Q: The target is the HTH-type transcriptional activator TipA, with this sequence: MEEEASANESWEITELTSEFDITARTLRHYEEVGLLTPRRVGNQRLYSARDRVRIRLILRGRRLGFSLPEIQEMLDLYDADPTEATQLHEVIERGEAKSQQIEAQIEELQEILAELQELSTRMKHRLAMITSREE

The starting minibinder is: MSKKEKKEKKERSKEEGEYWAKNWPFIIFFLMDDPEFLKSIKKDLKRYIKDNKDNPELVKALKKPVKRIDEVLEEKKKQ

Predicted complex (target, then binder):
């Protein structure tokens, strides 16, 4: 029985770009900033199961609005003292801070939306006045 | 598989297992809403346990995230 037939222990770049619907440039960027550490075998990069998990975590963190430096900190935060309670406290704290940032952004966007709606209302009113005078 | 390839594979498995032993609570918590990916992680964890049977402290440490994943997956079945 061949090891390749039983389970993947490593992935090539095209397997990961396909799985996660991302570009090879994106994966190389994550390597450049130290988020991924693929090994070189000949002319190929081979990504580990750890790398694959880290890609999934990076993409989720980015979707939630975290920067790559913030994601790096979270992925490697607990090297020194990894009790579950300590790690959960840090995740909760960072999540609450991000939630507050998002709440502030929502308030700002709501103000912008209200301004656009008011401008649109005034423009529609003016247009109606113009068109009613043209008969 | 050559003797060199077996040694390299075992060393990689040890390094990945050690990463998980330190970091599993955050990772599993952050991925709780992705049960298919958690199943993939459980498969990896079981492989690390198998590859490192001669390191009982690492094996013990890796059984914790396996158990945690099973708990999360069981909770999702109730939905």
């Amino acid at each position: 029985m061949e090891e390749e037939a039983s389970a993947n222990e490593s992935w090539e770049i095209t397997e990961l770009t396909s799985e996660f619907d991302i570009t090879a440039r994106t994966l190389r960027h994550y390597e450049e900033v130290g988020l991924l550490t693929p090994r070189r075998v000949g002319n190929q990069r081979l990504y580990s199961a750890r790398d694959r998990v880290r890609i999934r975590l990076i993409l989720r963190g980015r979707r939630l609005g975290f920067s790559l430096p913030e994601i790096q900190e979270m992925l490697d935060l607990y090297d020194a003292d990894p009790t579950e309670a300590t790690q959960l406290h840090e995740v909760i704290e960072r999540g609450e801070a991000k939630s507050q940032q998002i709440e502030a952004q929502i308030e700002e966007l709501q103000e912008i939306l209200a301004e656009l709606q008011e401008l649109s209302t005034r423009m529609k009113h003016r247009l109606a006045m113009i068109t009613s005078r043209e008969e | 598989m050559s003797k060199k390839e077996k040694k390299e594979k075992k060393e990689r498995s040890k390094e990945e297992g050690e990463y998980w032993a330190k970091n599993w609570p955050f990772i599993i918590f952050f991925l709780m809403d992705d049960p298919e990916f958690l199943k993939s992680i459980k498969k990896d964890l079981k492989r690390y346990i198998k590859d490192n049977k001669d390191n009982p402290e690492l094996v013990k440490a890796l059984k914790k995230p396996v158990k945690r994943i099973d708990e999360v997956l069981e909770e999702k079945k109730k939905q």

A: All structures and effects of sequence changes here are inferred from computer predictions, not measured.

Q: What does W24H do to the binder?

A: Predicted binding is much weaker. W24, in the binder's first helix, has no steady target contact, yet with histidine the binder cannot be placed reliably. The contacts do not explain the loss.

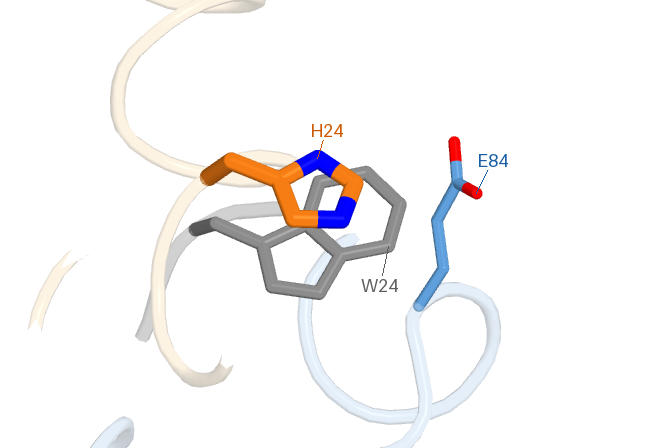
W24H beside target E84, with the old side chain in gray, the new in orange and target residues in blue. These views use one predicted model apiece and draw its polar contacts as dashes; only those that persist from model to model count as bonds in the text.

Q: And W20F, in the same helix?

A: Predicted binding is improved, making this the current lead. Tryptophan rests against target V53, while phenylalanine also meets A49 and R50. Binder Y19 gains packing against target R54, and binder F26 against target L57. The smaller ring may let the helix settle more snugly.

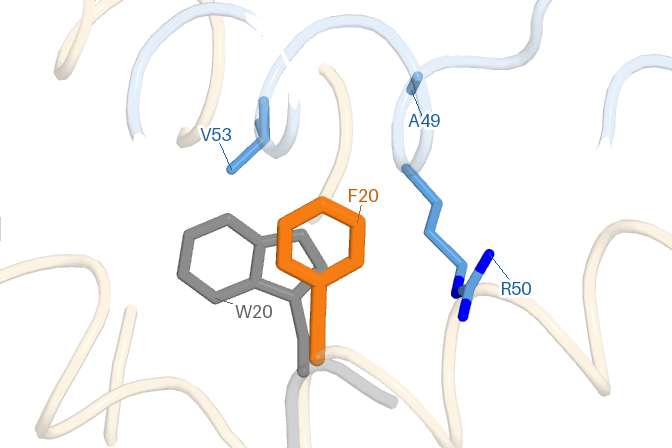
W20F with target A49, R50 and V53.

Q: What happens with L31D?

A: It reduces predicted binding. Leucine, late in the first helix, lies against target R56 and L57. Aspartate forms salt bridges with R56 and R60 but leaves L57, and binder D33 loses its own bridge to R60. The new charge pairs apparently cannot replace the nonpolar packing.

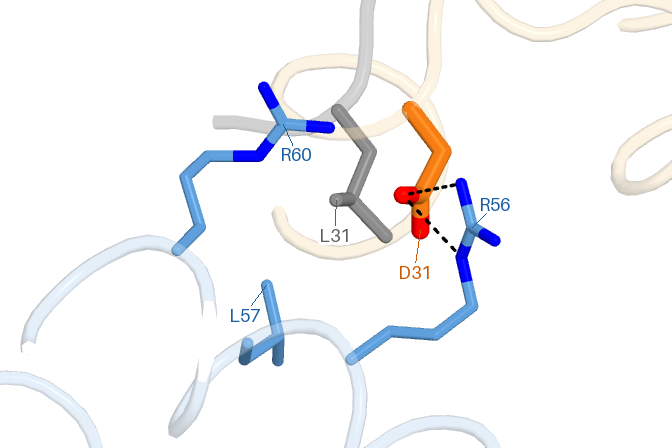
L31D with target R56, L57 and R60.

Q: How does Y19W fare?

A: Predicted binding is stronger, and Y19W joins W20F in the current lead. Tyrosine contacts target R50 and R54, hydrogen-bonding to the latter. Tryptophan gives up that bond but covers both arginines and V53, so its broader ring probably suits this surface better.

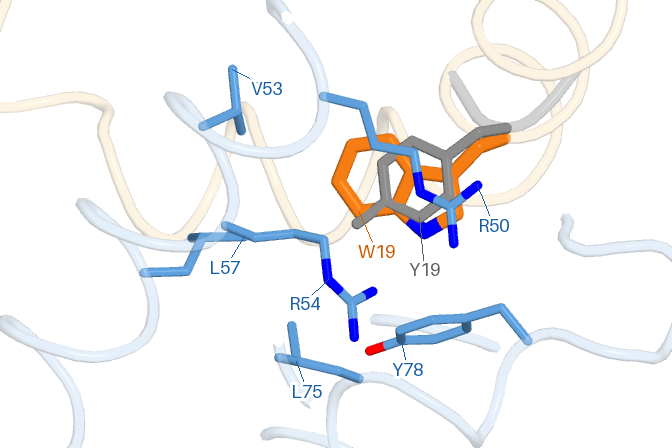
Y19W among target residues including R50, V53 and R54.

Q: What about F26H?

A: This variant has weaker predicted binding. Phenylalanine, on the first helix, nestles among target L57, M74 and V91. Histidine instead touches Y78 and hydrogen-bonds to Q87. A polar ring seems a poor match for that hydrophobic patch.

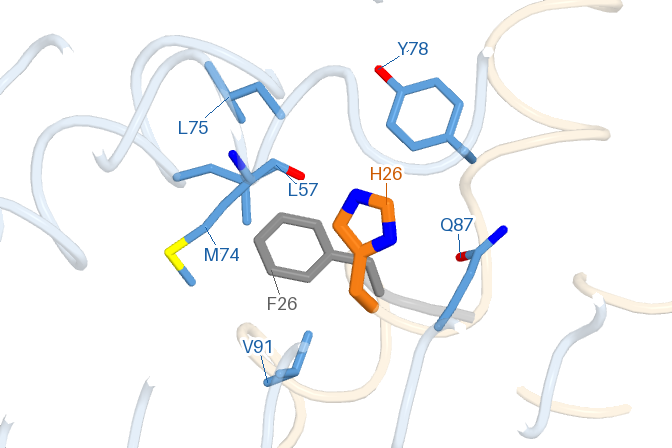
F26H with target L57, M74, L75, Y78, Q87 and V91.

Q: And F37V with S40Y, in the second helix?

A: Together they reduce predicted binding. Binder F37 spans target F20, R52, V53 and R56, whereas valine reaches only R56. Tyrosine loses serine's hydrogen bond to target R52 and finds no lasting partner. Either substitution could be responsible.

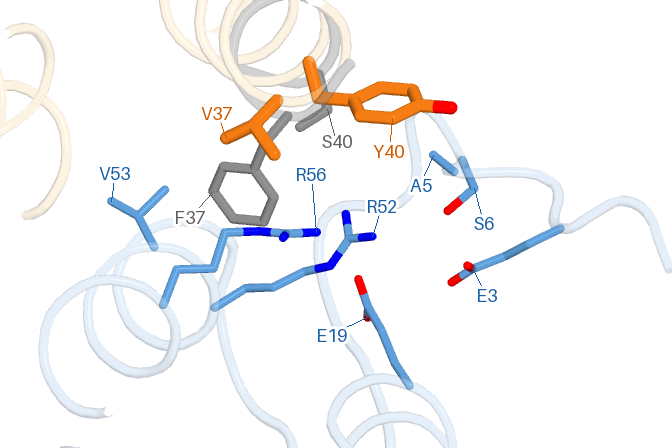
F37V and S40Y near target residues including R52, V53 and R56.

Q: What does L31R do?

A: Predicted binding is greatly reduced. Leucine's packing against target R56 and L57 disappears, and the new arginine sits beside target R60, where like charges probably repel. Binder F37 also loses touch with target F20 and R52.

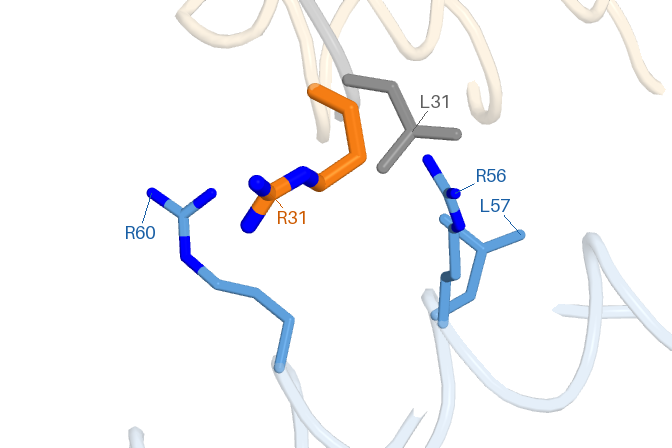
L31R with target R56, L57 and R60.

Q: How about E16A with N23L?

A: Predicted binding is far weaker. In the current lead, these first-helix residues touch the target, E16 at R50 and N23 at Y78. The variant has no dependable bound arrangement, so neither substitution can be singled out.

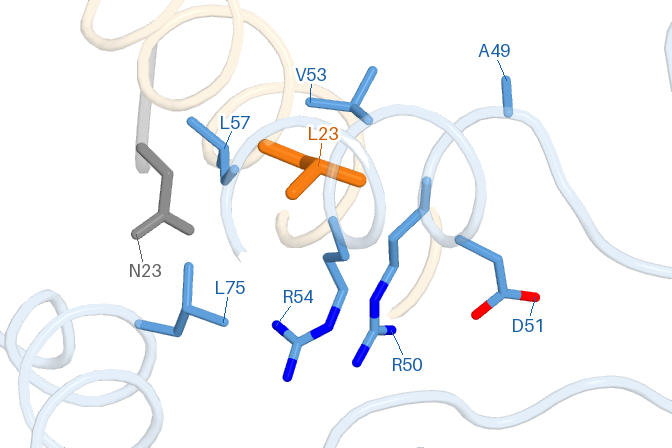
N23L laid onto the earlier design's pose, near target V53, R54, L57 and L75.

Q: What comes of L31M with F37W?

A: Predicted binding is essentially unchanged, so the current lead stays. Methionine keeps leucine's contacts with target R56 and L57, and tryptophan keeps phenylalanine's with target F20, R52, V53 and R56. Both sites appear to accept another bulky, largely nonpolar side chain.

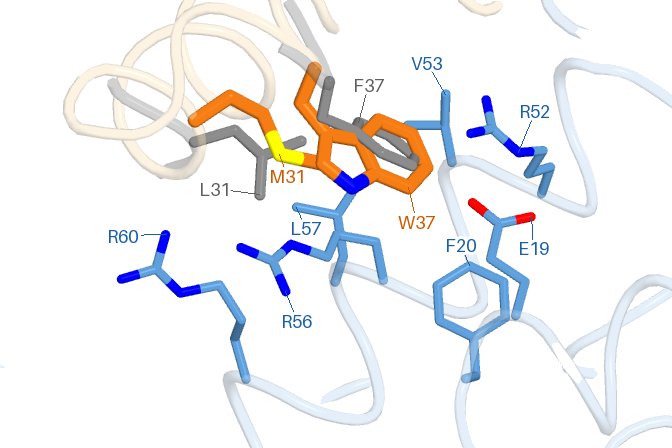
L31M and F37W near target F20, R52, V53, R56 and L57.

Q: And K14Q with F26I?

A: The pair leaves predicted binding about the same and is not kept. Binder position 14, in the first helix, has no steady target partner either way. Isoleucine at 26 retains target V91 but loses L57, M74 and a backbone hydrogen bond to Q87. Set beside histidine, this suggests that hydrophobic character matters more than a ring.

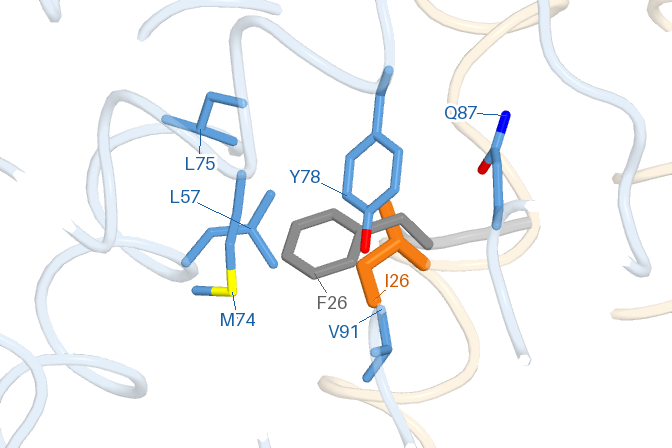
F26I with target L57, M74, L75, Y78, Q87 and V91.

Q: What about I27V with S40W?

A: Predicted binding is reduced. Valine, on the first helix, still touches target V53 as isoleucine does. Tryptophan leans on target R52 where serine makes a hydrogen bond. Losing that bond may matter, as may the smaller side chain at 27, but the effects are not separated.

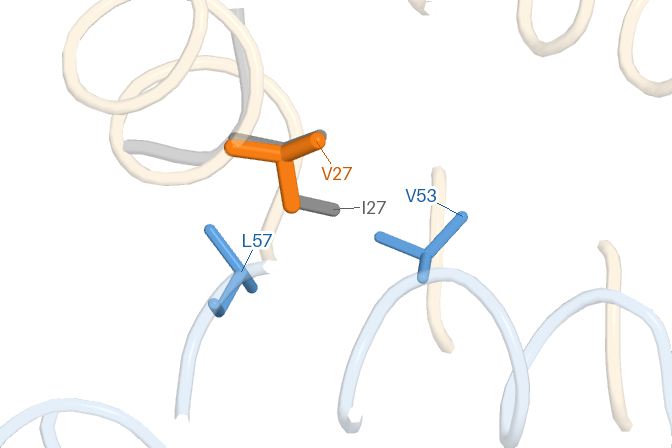
I27V with target V53 and L57.

Q: How does W19I turn out?

A: It makes predicted binding much weaker. Tryptophan lies across target R50, V53 and R54, while isoleucine leaves the binder's placement uncertain. With tyrosine falling between them, the site seems to favor a broad aromatic face, which can lie flat against arginine side chains.

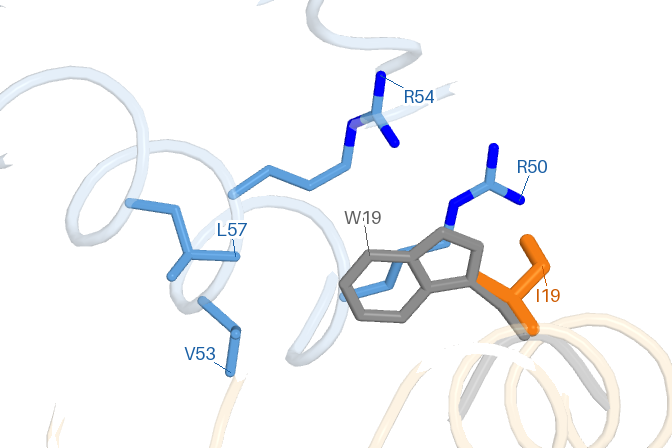
W19I laid onto the earlier design's pose, with target R50, V53, R54 and L57.

Q: And K9R with F29Y?

A: Predicted binding is improved, and both first-helix substitutions enter the current lead. Arginine preserves lysine's salt bridge to target E9. Tyrosine keeps phenylalanine's contact with target L88 and adds packing and a hydrogen bond to E84, while binder F30 gains target G61. The new hydroxyl is a plausible cause, though F29Y is not assessed alone.

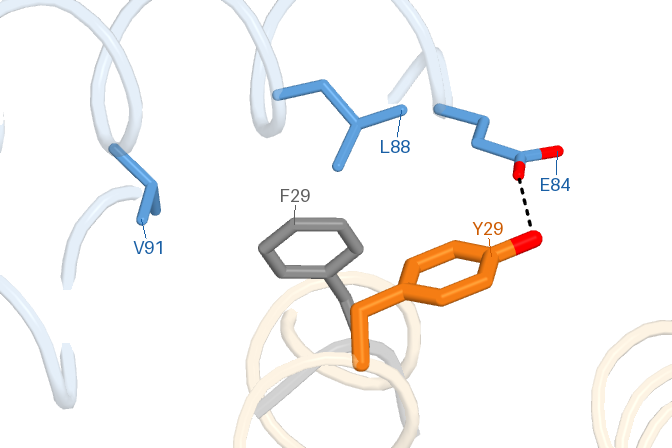
F29Y with target E84, L88 and V91.

Q: What happens with E5G and D44S?

A: Predicted binding is sharply reduced. Binder position 5 has no stable target contact before or after. D44, in the second helix, sits against target A49, which serine only grazes. The binder shifts, its Y29 parts from target E84, and its E15 loses a salt bridge to target R50. Glycine might loosen the first helix, or D44 might steady the pose.

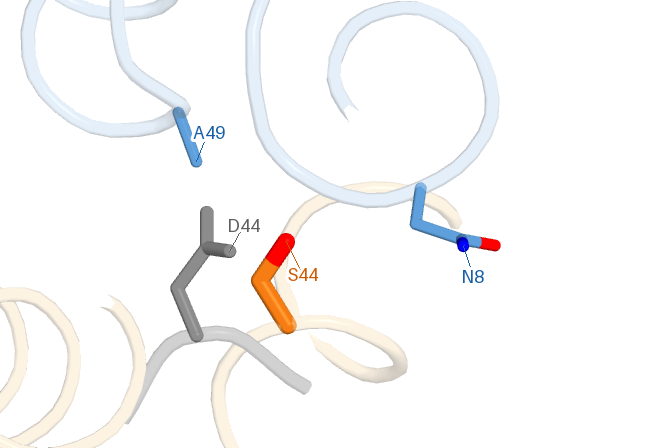
D44S with target N8 and A49.

Q: How about F26L with K43Q?

A: There is little change in predicted binding, and neither is carried forward. Leucine keeps target L75 and V91, loses L57 and M74, and gains a backbone hydrogen bond to Q87, again suggesting tolerance for nonpolar replacements. In the second helix, K43 has no regular partner and glutamine merely brushes target S6.

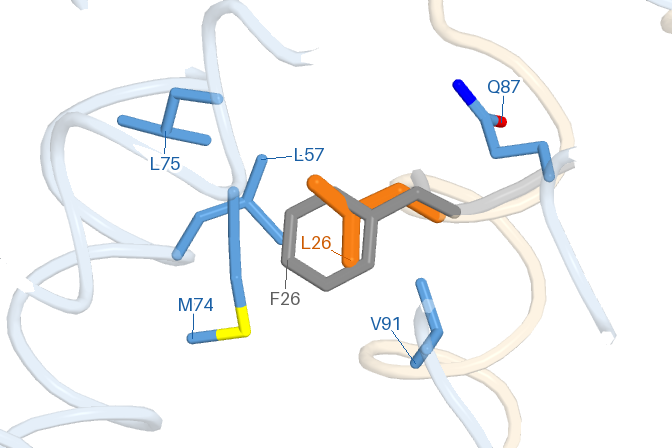
F26L with target L57, M74, L75, Q87 and V91.

Q: And E16R with D34F?

A: Predicted binding is far weaker, with no reliable placement of the binder. In the current lead, E16 touches target R50, and D34, in a loop, forms a salt bridge with target R56. Removing two acids and adding a positive charge probably suits this arginine-rich surface poorly, though each substitution's share is unknown.

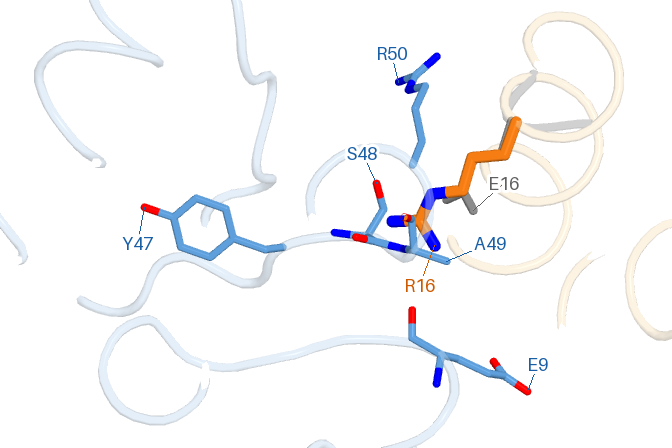
E16R laid onto the earlier design's pose, with target E9, Y47, S48, A49 and R50.

Q: What does E5Q do?

A: It leaves predicted binding effectively unchanged, and the current lead stands. Neither glutamate nor glutamine engages the target steadily, so the charge at this early helix position seems dispensable.

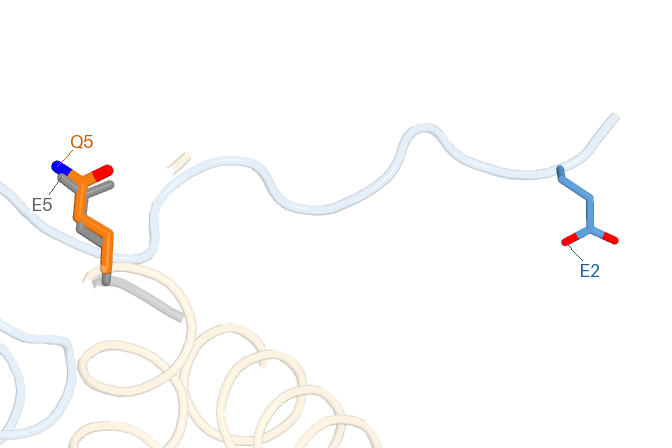
E5Q with target E2.

Q: And R9Y?

A: Predicted binding stays about level, so arginine remains. Tyrosine replaces the salt bridge to target E9 with packing against the same residue, which suggests that the charge pair is not essential.

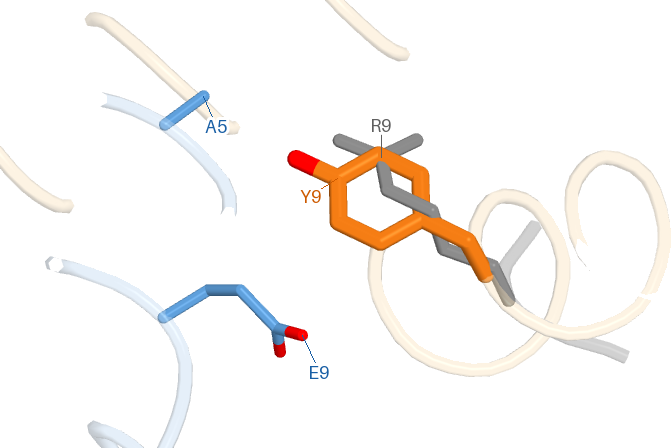
R9Y with target A5 and E9.

Q: Which design comes out best overall?

A: The one carrying K9R, Y19W, W20F and F29Y. Its predicted binding is much stronger than the starting design's, and its interface is modelled with confidence.

Its sequence is: MSKKEKKERKERSKEEGEWFAKNWPFIIYFLMDDPEFLKSIKKDLKRYIKDNKDNPELVKALKKPVKRIDEVLEEKKKQ

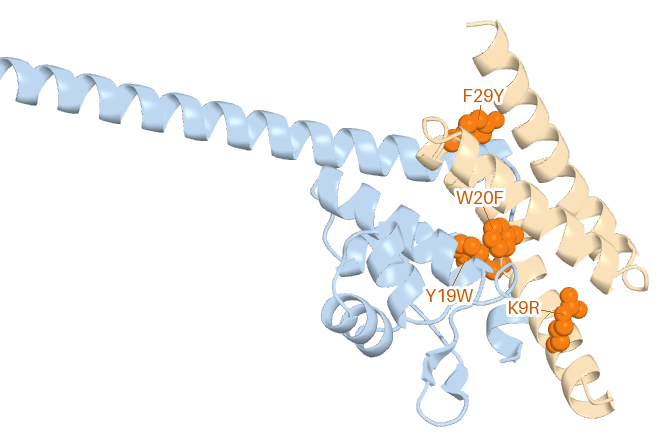
The whole final complex, with the target in pale blue, the binder in pale orange and side chains that differ from the start as orange spheres.

Q: What does this target want from a binder?

A: The predictions favor a helical face of aromatic and nonpolar side chains, bordered by acids. Around target R50 and V53, they prefer tryptophan at binder position 19 and phenylalanine at 20, so ring size has to suit each site. Binder position 26 needs a hydrophobic side chain near target V91, with phenylalanine, leucine and isoleucine all appearing acceptable. Tyrosine at 29, favored alongside K9R, reaches target E84 and L88, and binder F30, never varied, lies against target L57, R60, G61 and L64. Around target R56, leucine or methionine fits binder position 31, and a large aromatic fits 37. Binder E15, D33 and D34 pair with target R50, R56 or R60, while positions 9, 14 and 43 look tolerant.

The predictions disfavor either charge at binder position 31, histidine at 24 or 26, and isoleucine at 19. More tentatively, because the evidence comes from paired substitutions, they favor keeping binder E16, N23, I27, D34 and D44, and avoiding glycine at 5, valine at 37 and bulky rings at 40.